Interviewer: The target is the RWD domain of the Arabidopsis thaliana eIF-2-alpha kinase GCN2: EEITALSAIFQEDCKVVSDSRSPPQIAIKLRPYSKDMGYEDTDISAMLIVRCLPGYPYKCPKLQITPEQGLTTADAEKLLSLLEDQANSNAREGRVMIFNLVEAAQEFLSEI

The starting minibinder is: MSAFEKALEEARRFYESLRRAGKSAADIFSELRAEIIYLAKQAGLSRREEAKIMGVLFEKYFAENQ

Backbone model:
Amino acid sequence: EEITALSAIFQEDCKVVSDSRSPPQIAIKLRPYSKDMGYEDTDISAMLIVRCLPGYPYKCPKLQITPEQGLTTADAEKLLSLLEDQANSNAREGRVMIFNLVEAAQEFLSEI
Amino acid sequence: MSAFEKALEEARRFYESLRRAGKSAADIFSELRAEIIYLAKQAGLSRREEAKIMGVLFEKYFAENQ
């Protein structure tokens, strides 16, 4: 039900890859919240890819960040590290985590 | 009470009405998304605050179904 809820919330920004031979994969487009600058220079966006392994949510999923616009490799690495730390924290409590990971990622993108 | 707290309470009551009506997860979160956008606009909330309201109700849903 988590993936169904995420698809309803994120709509076209959420894509699900399901195969009988592989764990489910969900891809969510990440954007910063709003800009306060009054003009636009370059849009920032990235893709969060989540692969849920057997034992999720008690086991950390595999995470990948694919930069799309305005995100340096260094910042993408910092973001991935942040999300891996948060995933471990949620897994210790056995909580569904993908919405929280997206929220944290979009907050990170809003602050760089 | 802050505008954020009022909007959250209104969204929570809307969520509870959807649960009482026996709606599916897909229907609940589709309808919640639209209502939270409306409430956030009415209260002048940031996108960050809007996402926080959805996050509270997302966590509540999965806690109740566990």

All structures and binding effects here are computed predictions, not experimental measurements.

What happens with R47->L + R48->Y, in the binder's third helix?

Designer: Both arginines rest against target Y33, and R48 forms a salt bridge with target E107. The variant is strongly disfavored by the calculation. No reliable binding geometry emerges, so its contacts cannot be read. Losing the charge pair may contribute, but the two substitutions cannot be separated.

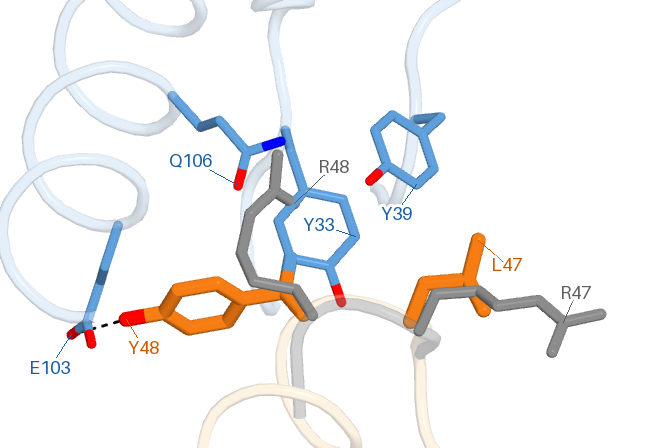
R47->L + R48->Y near target Y33, Y39, E103 and Q106, with the old binder overlaid on the new pose, old side chains gray, new ones orange and target residues blue. Each close-up shows one of several predicted models, with close polar atoms joined by dashes; a bond that most other predictions lack is treated as absent in the text.

Interviewer: What about K52->R + F62->R, on the same helix?

Designer: K52 grazes target E103, while F62 lies against target E1, E2, A5 and V96. The pair is predicted to be tolerated. R52 makes a salt bridge with E103, and R62 hydrogen-bonds to the V96 backbone but approaches the positive target R95. Binder F58 also loses target L6 and I9, so gains and losses may cancel.

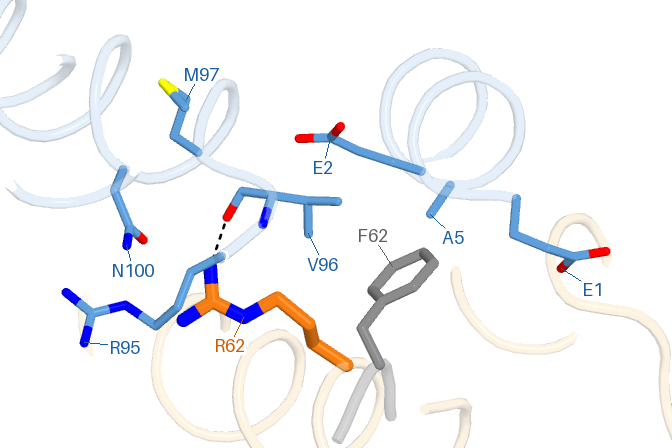
F62->R beside target E1, E2, A5, R95 and V96.

Interviewer: And L57->M + F62->M?

Designer: L57, also in helix 3, has no stable target contact, unlike the F62 ring. The calculation is indifferent. M62 keeps target E1, E2 and V96 but loses A5, and binder Q66 gains a hydrogen bond to E1. A flexible hydrophobic side chain seems an adequate substitute here.

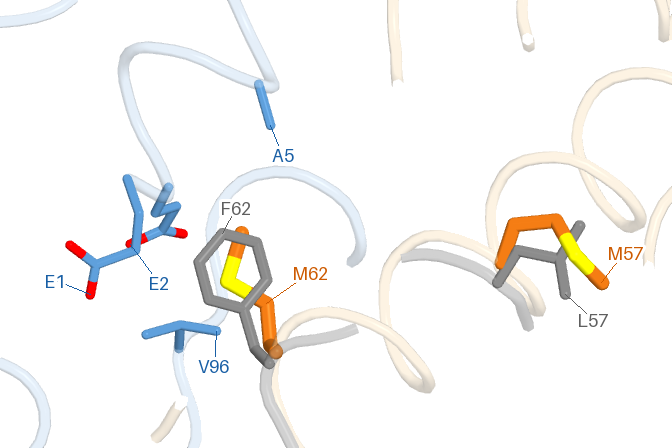
L57->M + F62->M with target E1, E2, A5 and V96.

Interviewer: How does M54->Y + Y61->N fare?

Designer: In helix 3, M54 sits against target I9 and F99, and Y61 touches and hydrogen-bonds to target E1. This variant is predicted to be damaging. Its placement is too uncertain to assign contacts. Tyrosine may be too bulky for methionine's hydrophobic site, though shortening residue 61 could also matter.

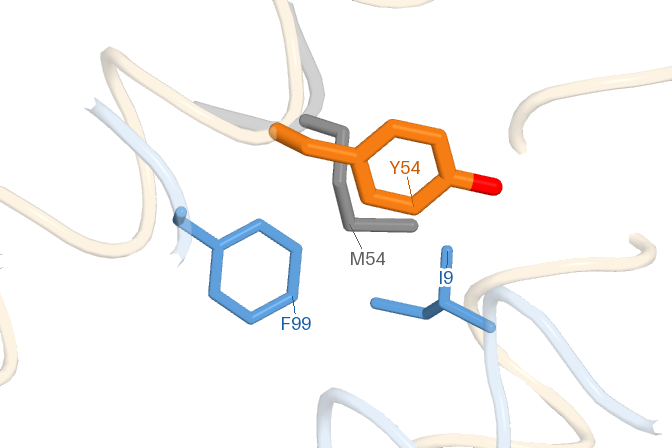
M54->Y with target I9 and F99.

Interviewer: What follows from R47->F + F58->L?

Designer: R47 touches target Y33, and F58 spans target E2, A5, L6, I9 and F99. The prediction hardly moves. L58 retains only F99, and binder R33 loses its hydrogen bond to target Q11, but F47 spreads across target Y33, S34, D36 and M37. That added packing may compensate for the smaller leucine.

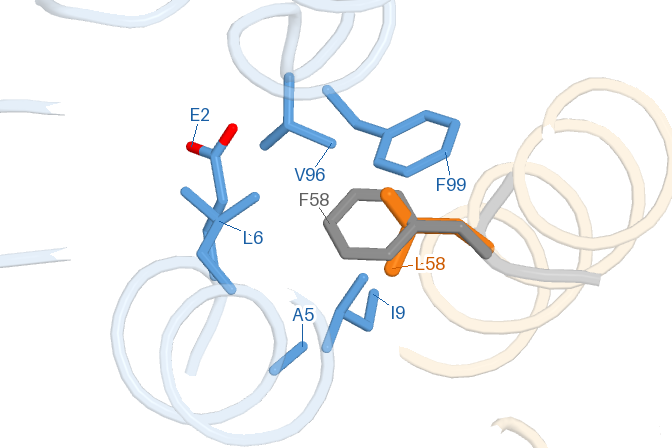
F58->L among target E2, A5, L6, I9 and F99.

Interviewer: And S30->T + F62->M?

Designer: S30, in helix 2, just reaches target A8, and F62 covers the patch around target A5 and V96. Together the substitutions are predicted to be tolerated. T30 remains marginal, while M62 holds target E2 and V96, which apparently suffices.

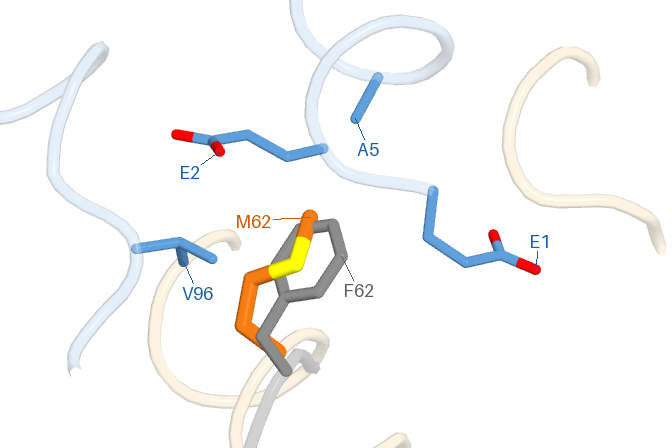
F62->M near target E1, E2, A5 and V96.

Interviewer: What does F14->L + A25->V do?

Designer: F14, in helix 1, makes no lasting target contact, and A25, in helix 2, brushes target E1. The variant is favored by the calculation and becomes the parent sequence. V25 fits against target E1, T4 and A5, while L14 stays off the interface. Valine's extra methyl groups plausibly fill a gap, but an indirect effect of L14 is also possible.

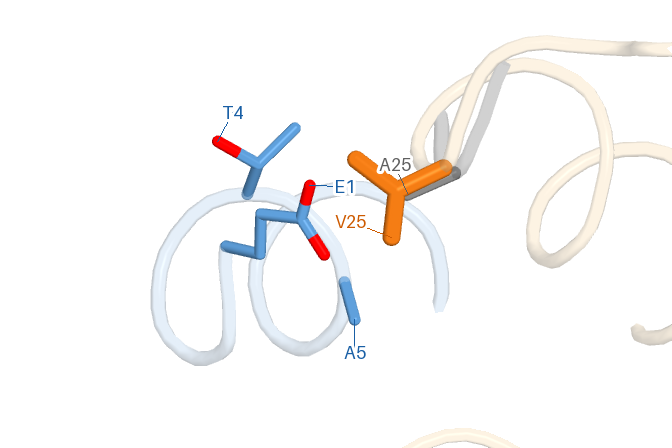
A25->V with target E1, T4 and A5.

Interviewer: What about M1->P + F62->M?

Designer: M1, at the binder's tip, has no regular partner on the target, while F62 still meets target E1, E2, A5 and V96. This pair is slightly disfavored. M62 gives up E1 and A5, and binder F58 loses E2, although binder R47 gains a salt bridge to target D36. Thinner packing may contribute, but M62 is tolerated in earlier variants, so the proline or the new background may matter.

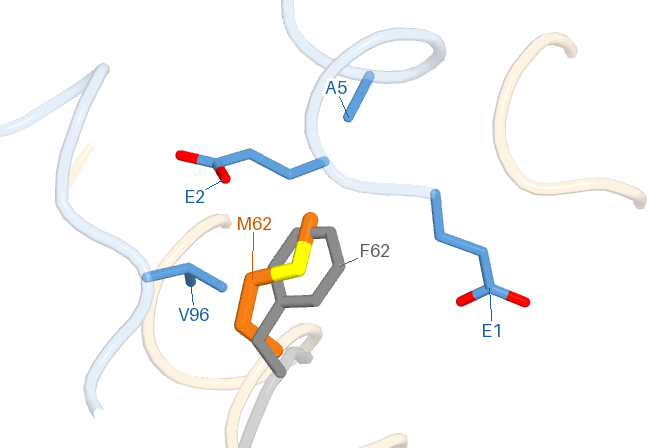
F62->M alongside target E1, E2, A5 and V96.

Interviewer: And M1->S + A51->S?

Designer: M1 is off the interface, and A51, in helix 3, rests on target Y33. The combination is predicted to be advantageous, and both substitutions enter the parent sequence. S51 keeps that contact and adds hydrogen bonds to target Y33 and E103, while S1 engages nothing steadily. A small hydroxyl finding polar partners is the likely explanation, though it is not isolated.

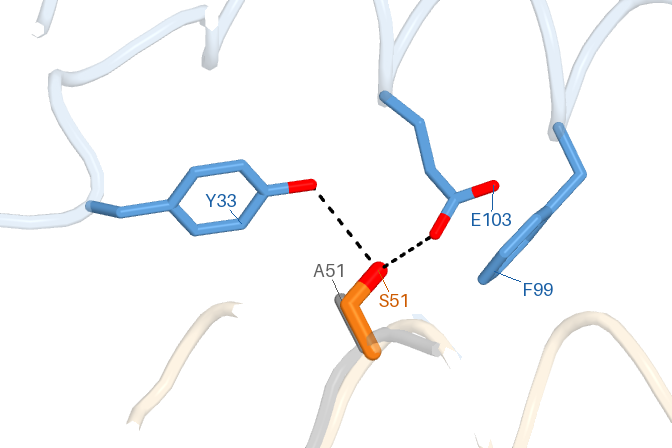
A51->S with target Y33, F99 and E103.

Interviewer: How about A11->I + V25->A + A26->E + I37->M?

Designer: A11 in helix 1 and I37 in helix 2 lack stable target contacts. V25 meets target E1, T4 and A5, and A26 skims target T4 and A8. The predicted result is essentially unchanged. A25 keeps only E1 and binder F58 loses A5, but E26 reaches T4. New salt bridges, from binder R48 to target D36 and binder K52 to target E103, may offset the lost packing.

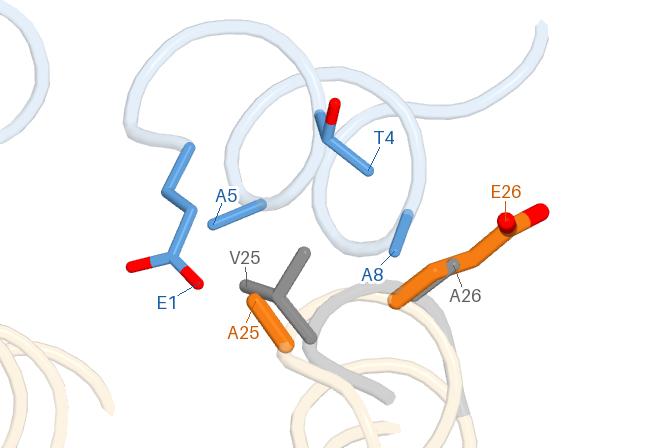
V25->A + A26->E with target E1, T4, A5 and A8.

Interviewer: And V25->A + S30->T?

Designer: V25 lies on target E1, T4 and A5, with S30 at the edge of target A8. This is predicted to be tolerated. A25 loses T4 and A5, T30 stays peripheral, and binder Q66 hydrogen-bonds to the backbone of target G94. Valine thus appears dispensable, which cautions against crediting it alone for the earlier gain.

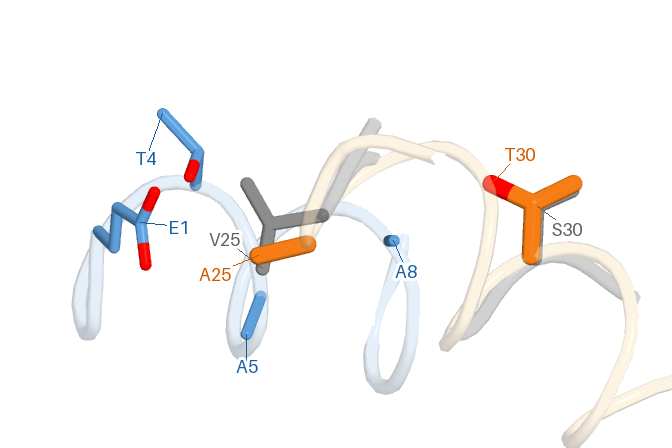
V25->A + S30->T near target E1, T4, A5 and A8.

Interviewer: What comes of A26->E + K60->R?

Designer: A26 lightly touches target T4 and A8, and K60, in helix 3, has no consistent target partner. The calculation shows no preference. E26 settles against T4 and R60 remains unengaged, suggesting that this added contact is worth little.

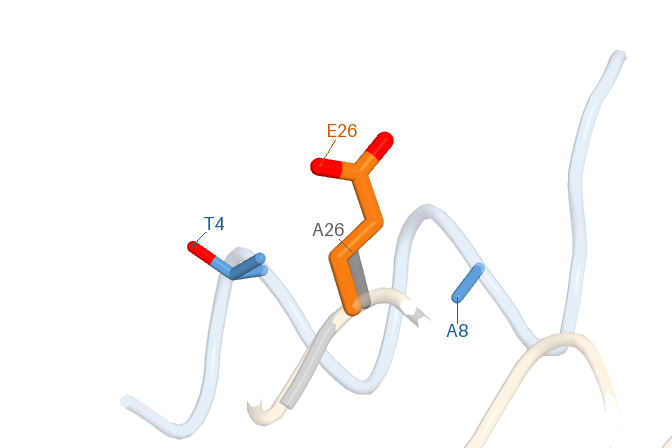
A26->E with target T4 and A8.

Interviewer: What about S51->Y + Y61->K?

Designer: S51 hydrogen-bonds to target Y33 and E103, and Y61 to target E1. The variant is disfavored by the calculation. Y51 leans on target F10 and Y33 without serine's hydrogen bonds, and K61 lets go of the target. A new bond from binder E64 to the target G94 backbone apparently cannot make up for this. Either substitution could be responsible.

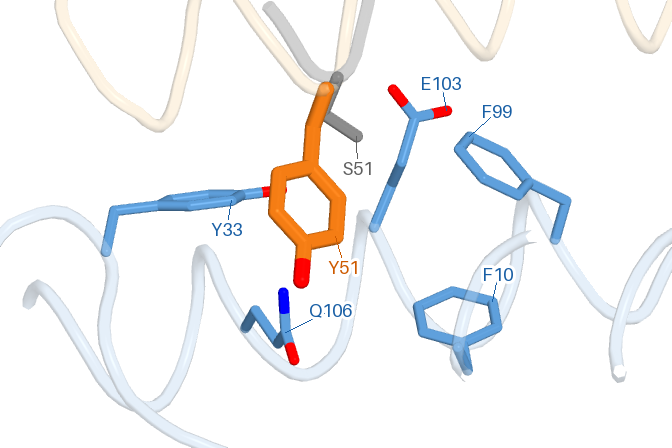
S51->Y among target F10, Y33, F99, E103 and Q106.

Interviewer: And A26->K + E59->D?

Designer: A26 borders target T4 and A8, and E59, in helix 3, only grazes target R95 in this parent sequence. The predicted effect is neutral. D59 forms a salt bridge with R95, and K26 stays marginal. Binder R47 approaches target K35, where repulsion may cancel any benefit.

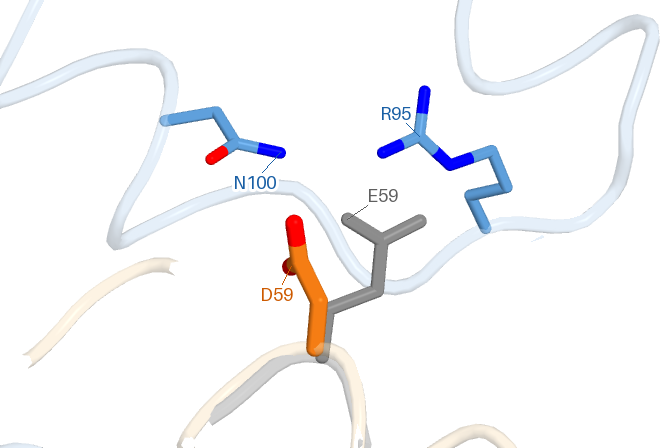
E59->D with target R95 and N100.

Interviewer: How does R47->E + F62->M compare?

Designer: R47 contacts target Y33, and F62 contacts target E1, E2, A5 and V96. The pair is predicted to be tolerated. E47 keeps Y33 and hydrogen-bonds to target S34, while M62 retains E2 and V96. Since even charge reversal is accepted, position 47 seems not to need a positive residue.

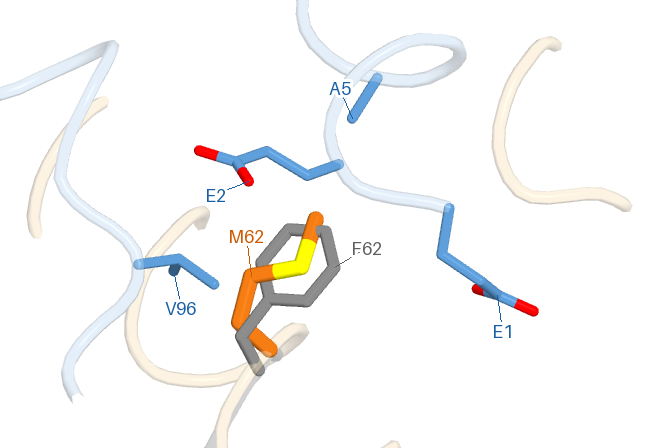
F62->M beside target E1, E2, A5 and V96.

Interviewer: What about A11->T + D27->E + F62->M + A63->R?

Designer: These span all three helices, but only F62 steadily touches the target, around A5 and V96. The calculation puts the variant level with the parent sequence. M62 loses target A5, T11 and E27 stay off the interface, and R63 nears target R95. That like-charge approach has no evident net cost, perhaps because water screens it.

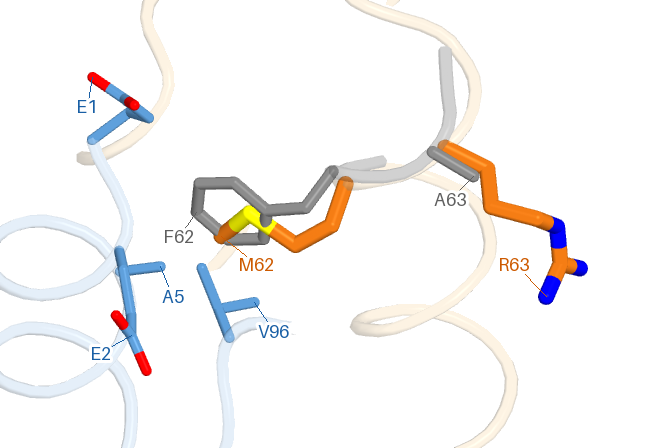
F62->M + A63->R with target E1, E2, A5 and V96.

Interviewer: And V25->A + R47->K?

Designer: V25 covers target E1, T4 and A5, and R47 adjoins target Y33. The variant is neither favored nor disfavored. A25 scarcely reaches its patch, whereas K47 keeps Y33 and adds a salt bridge to target D36. That bridge, with binder A26 now meeting T4, may balance the loss.

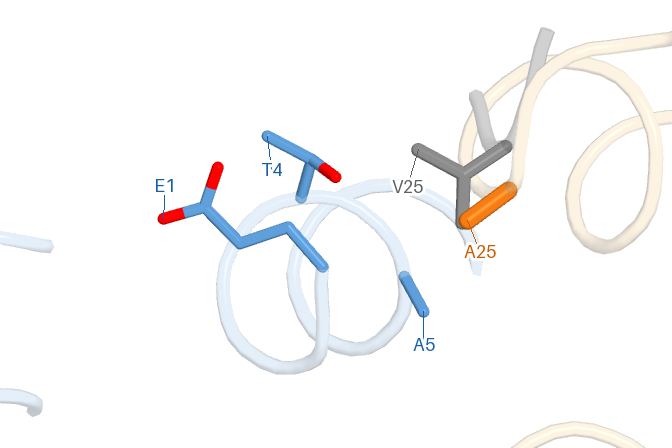
V25->A near target E1, T4 and A5.

Interviewer: What happens with S30->E + R48->N?

Designer: S30 brushes target A8, while R48 lies against target Y33 and pairs with target E107. The change is predicted to be damaging. E30 now rests on A8, and N48 keeps Y33 and bonds through its backbone to target D36, but the E107 salt bridge is gone. Both variants replacing R48 are disfavored, which points to that bridge, although neither changes it alone.

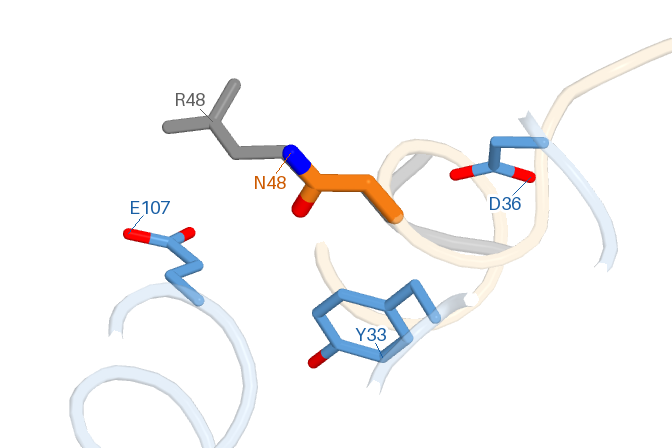
R48->N with target Y33, D36 and E107.

Interviewer: And K6->E + A26->E + I37->M + E59->N?

Designer: K6, in helix 1, and I37 have no stable target contacts. A26 skims target T4 and A8, and E59 skims target R95. The calculation slightly favors this variant, making it the parent sequence. E26 meets T4, N59 grazes target N100, and binder E6 and M37 remain unengaged. The contacts do not explain the gain, since E26 also appears in neutral variants.

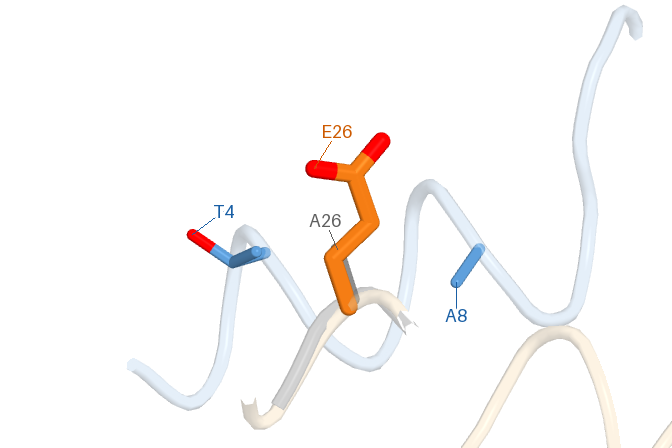
A26->E beside target T4 and A8.

Interviewer: Which design is best overall?

Designer: That last one, which the calculation strongly favors over the start. It carries M1->S + K6->E + F14->L + A25->V + A26->E + I37->M + A51->S + E59->N, and its interface is predicted with confidence.

Its sequence is: SSAFEEALEEARRLYESLRRAGKSVEDIFSELRAEIMYLAKQAGLSRREESKIMGVLFNKYFAENQ

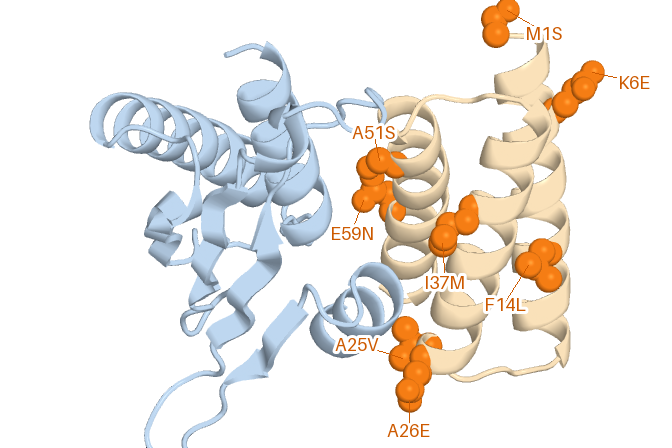
The final complex, with the target pale blue, the binder pale orange and side chains that differ from the start as orange spheres.

Interviewer: What does this target want from a binder?

Designer: The predictions favor a hydrophobic center, with binder F29, M54 and F58 covering target A5, L6, I9 and F99, and F62 extending to target V96. Methionine is usually tolerated at 62, while leucine at 58 is seen only alongside F47.

Around that center, they favor specific polar partners: arginine at 48 for target E107, and a small hydroxyl at 51 for target Y33 and E103. Binder R33 hydrogen-bonds to target Q11 and the I9 backbone, though, like F29, it is never varied. Binder V25 and E26 add packing near target T4 but seem optional, and position 47 accepts aromatic, acidic or basic side chains.

The predictions argue against removing R48, putting tyrosine at 51 or 54, or replacing Y61 with asparagine or lysine. Each of those warnings comes from paired substitutions, so the individual blame remains an inference.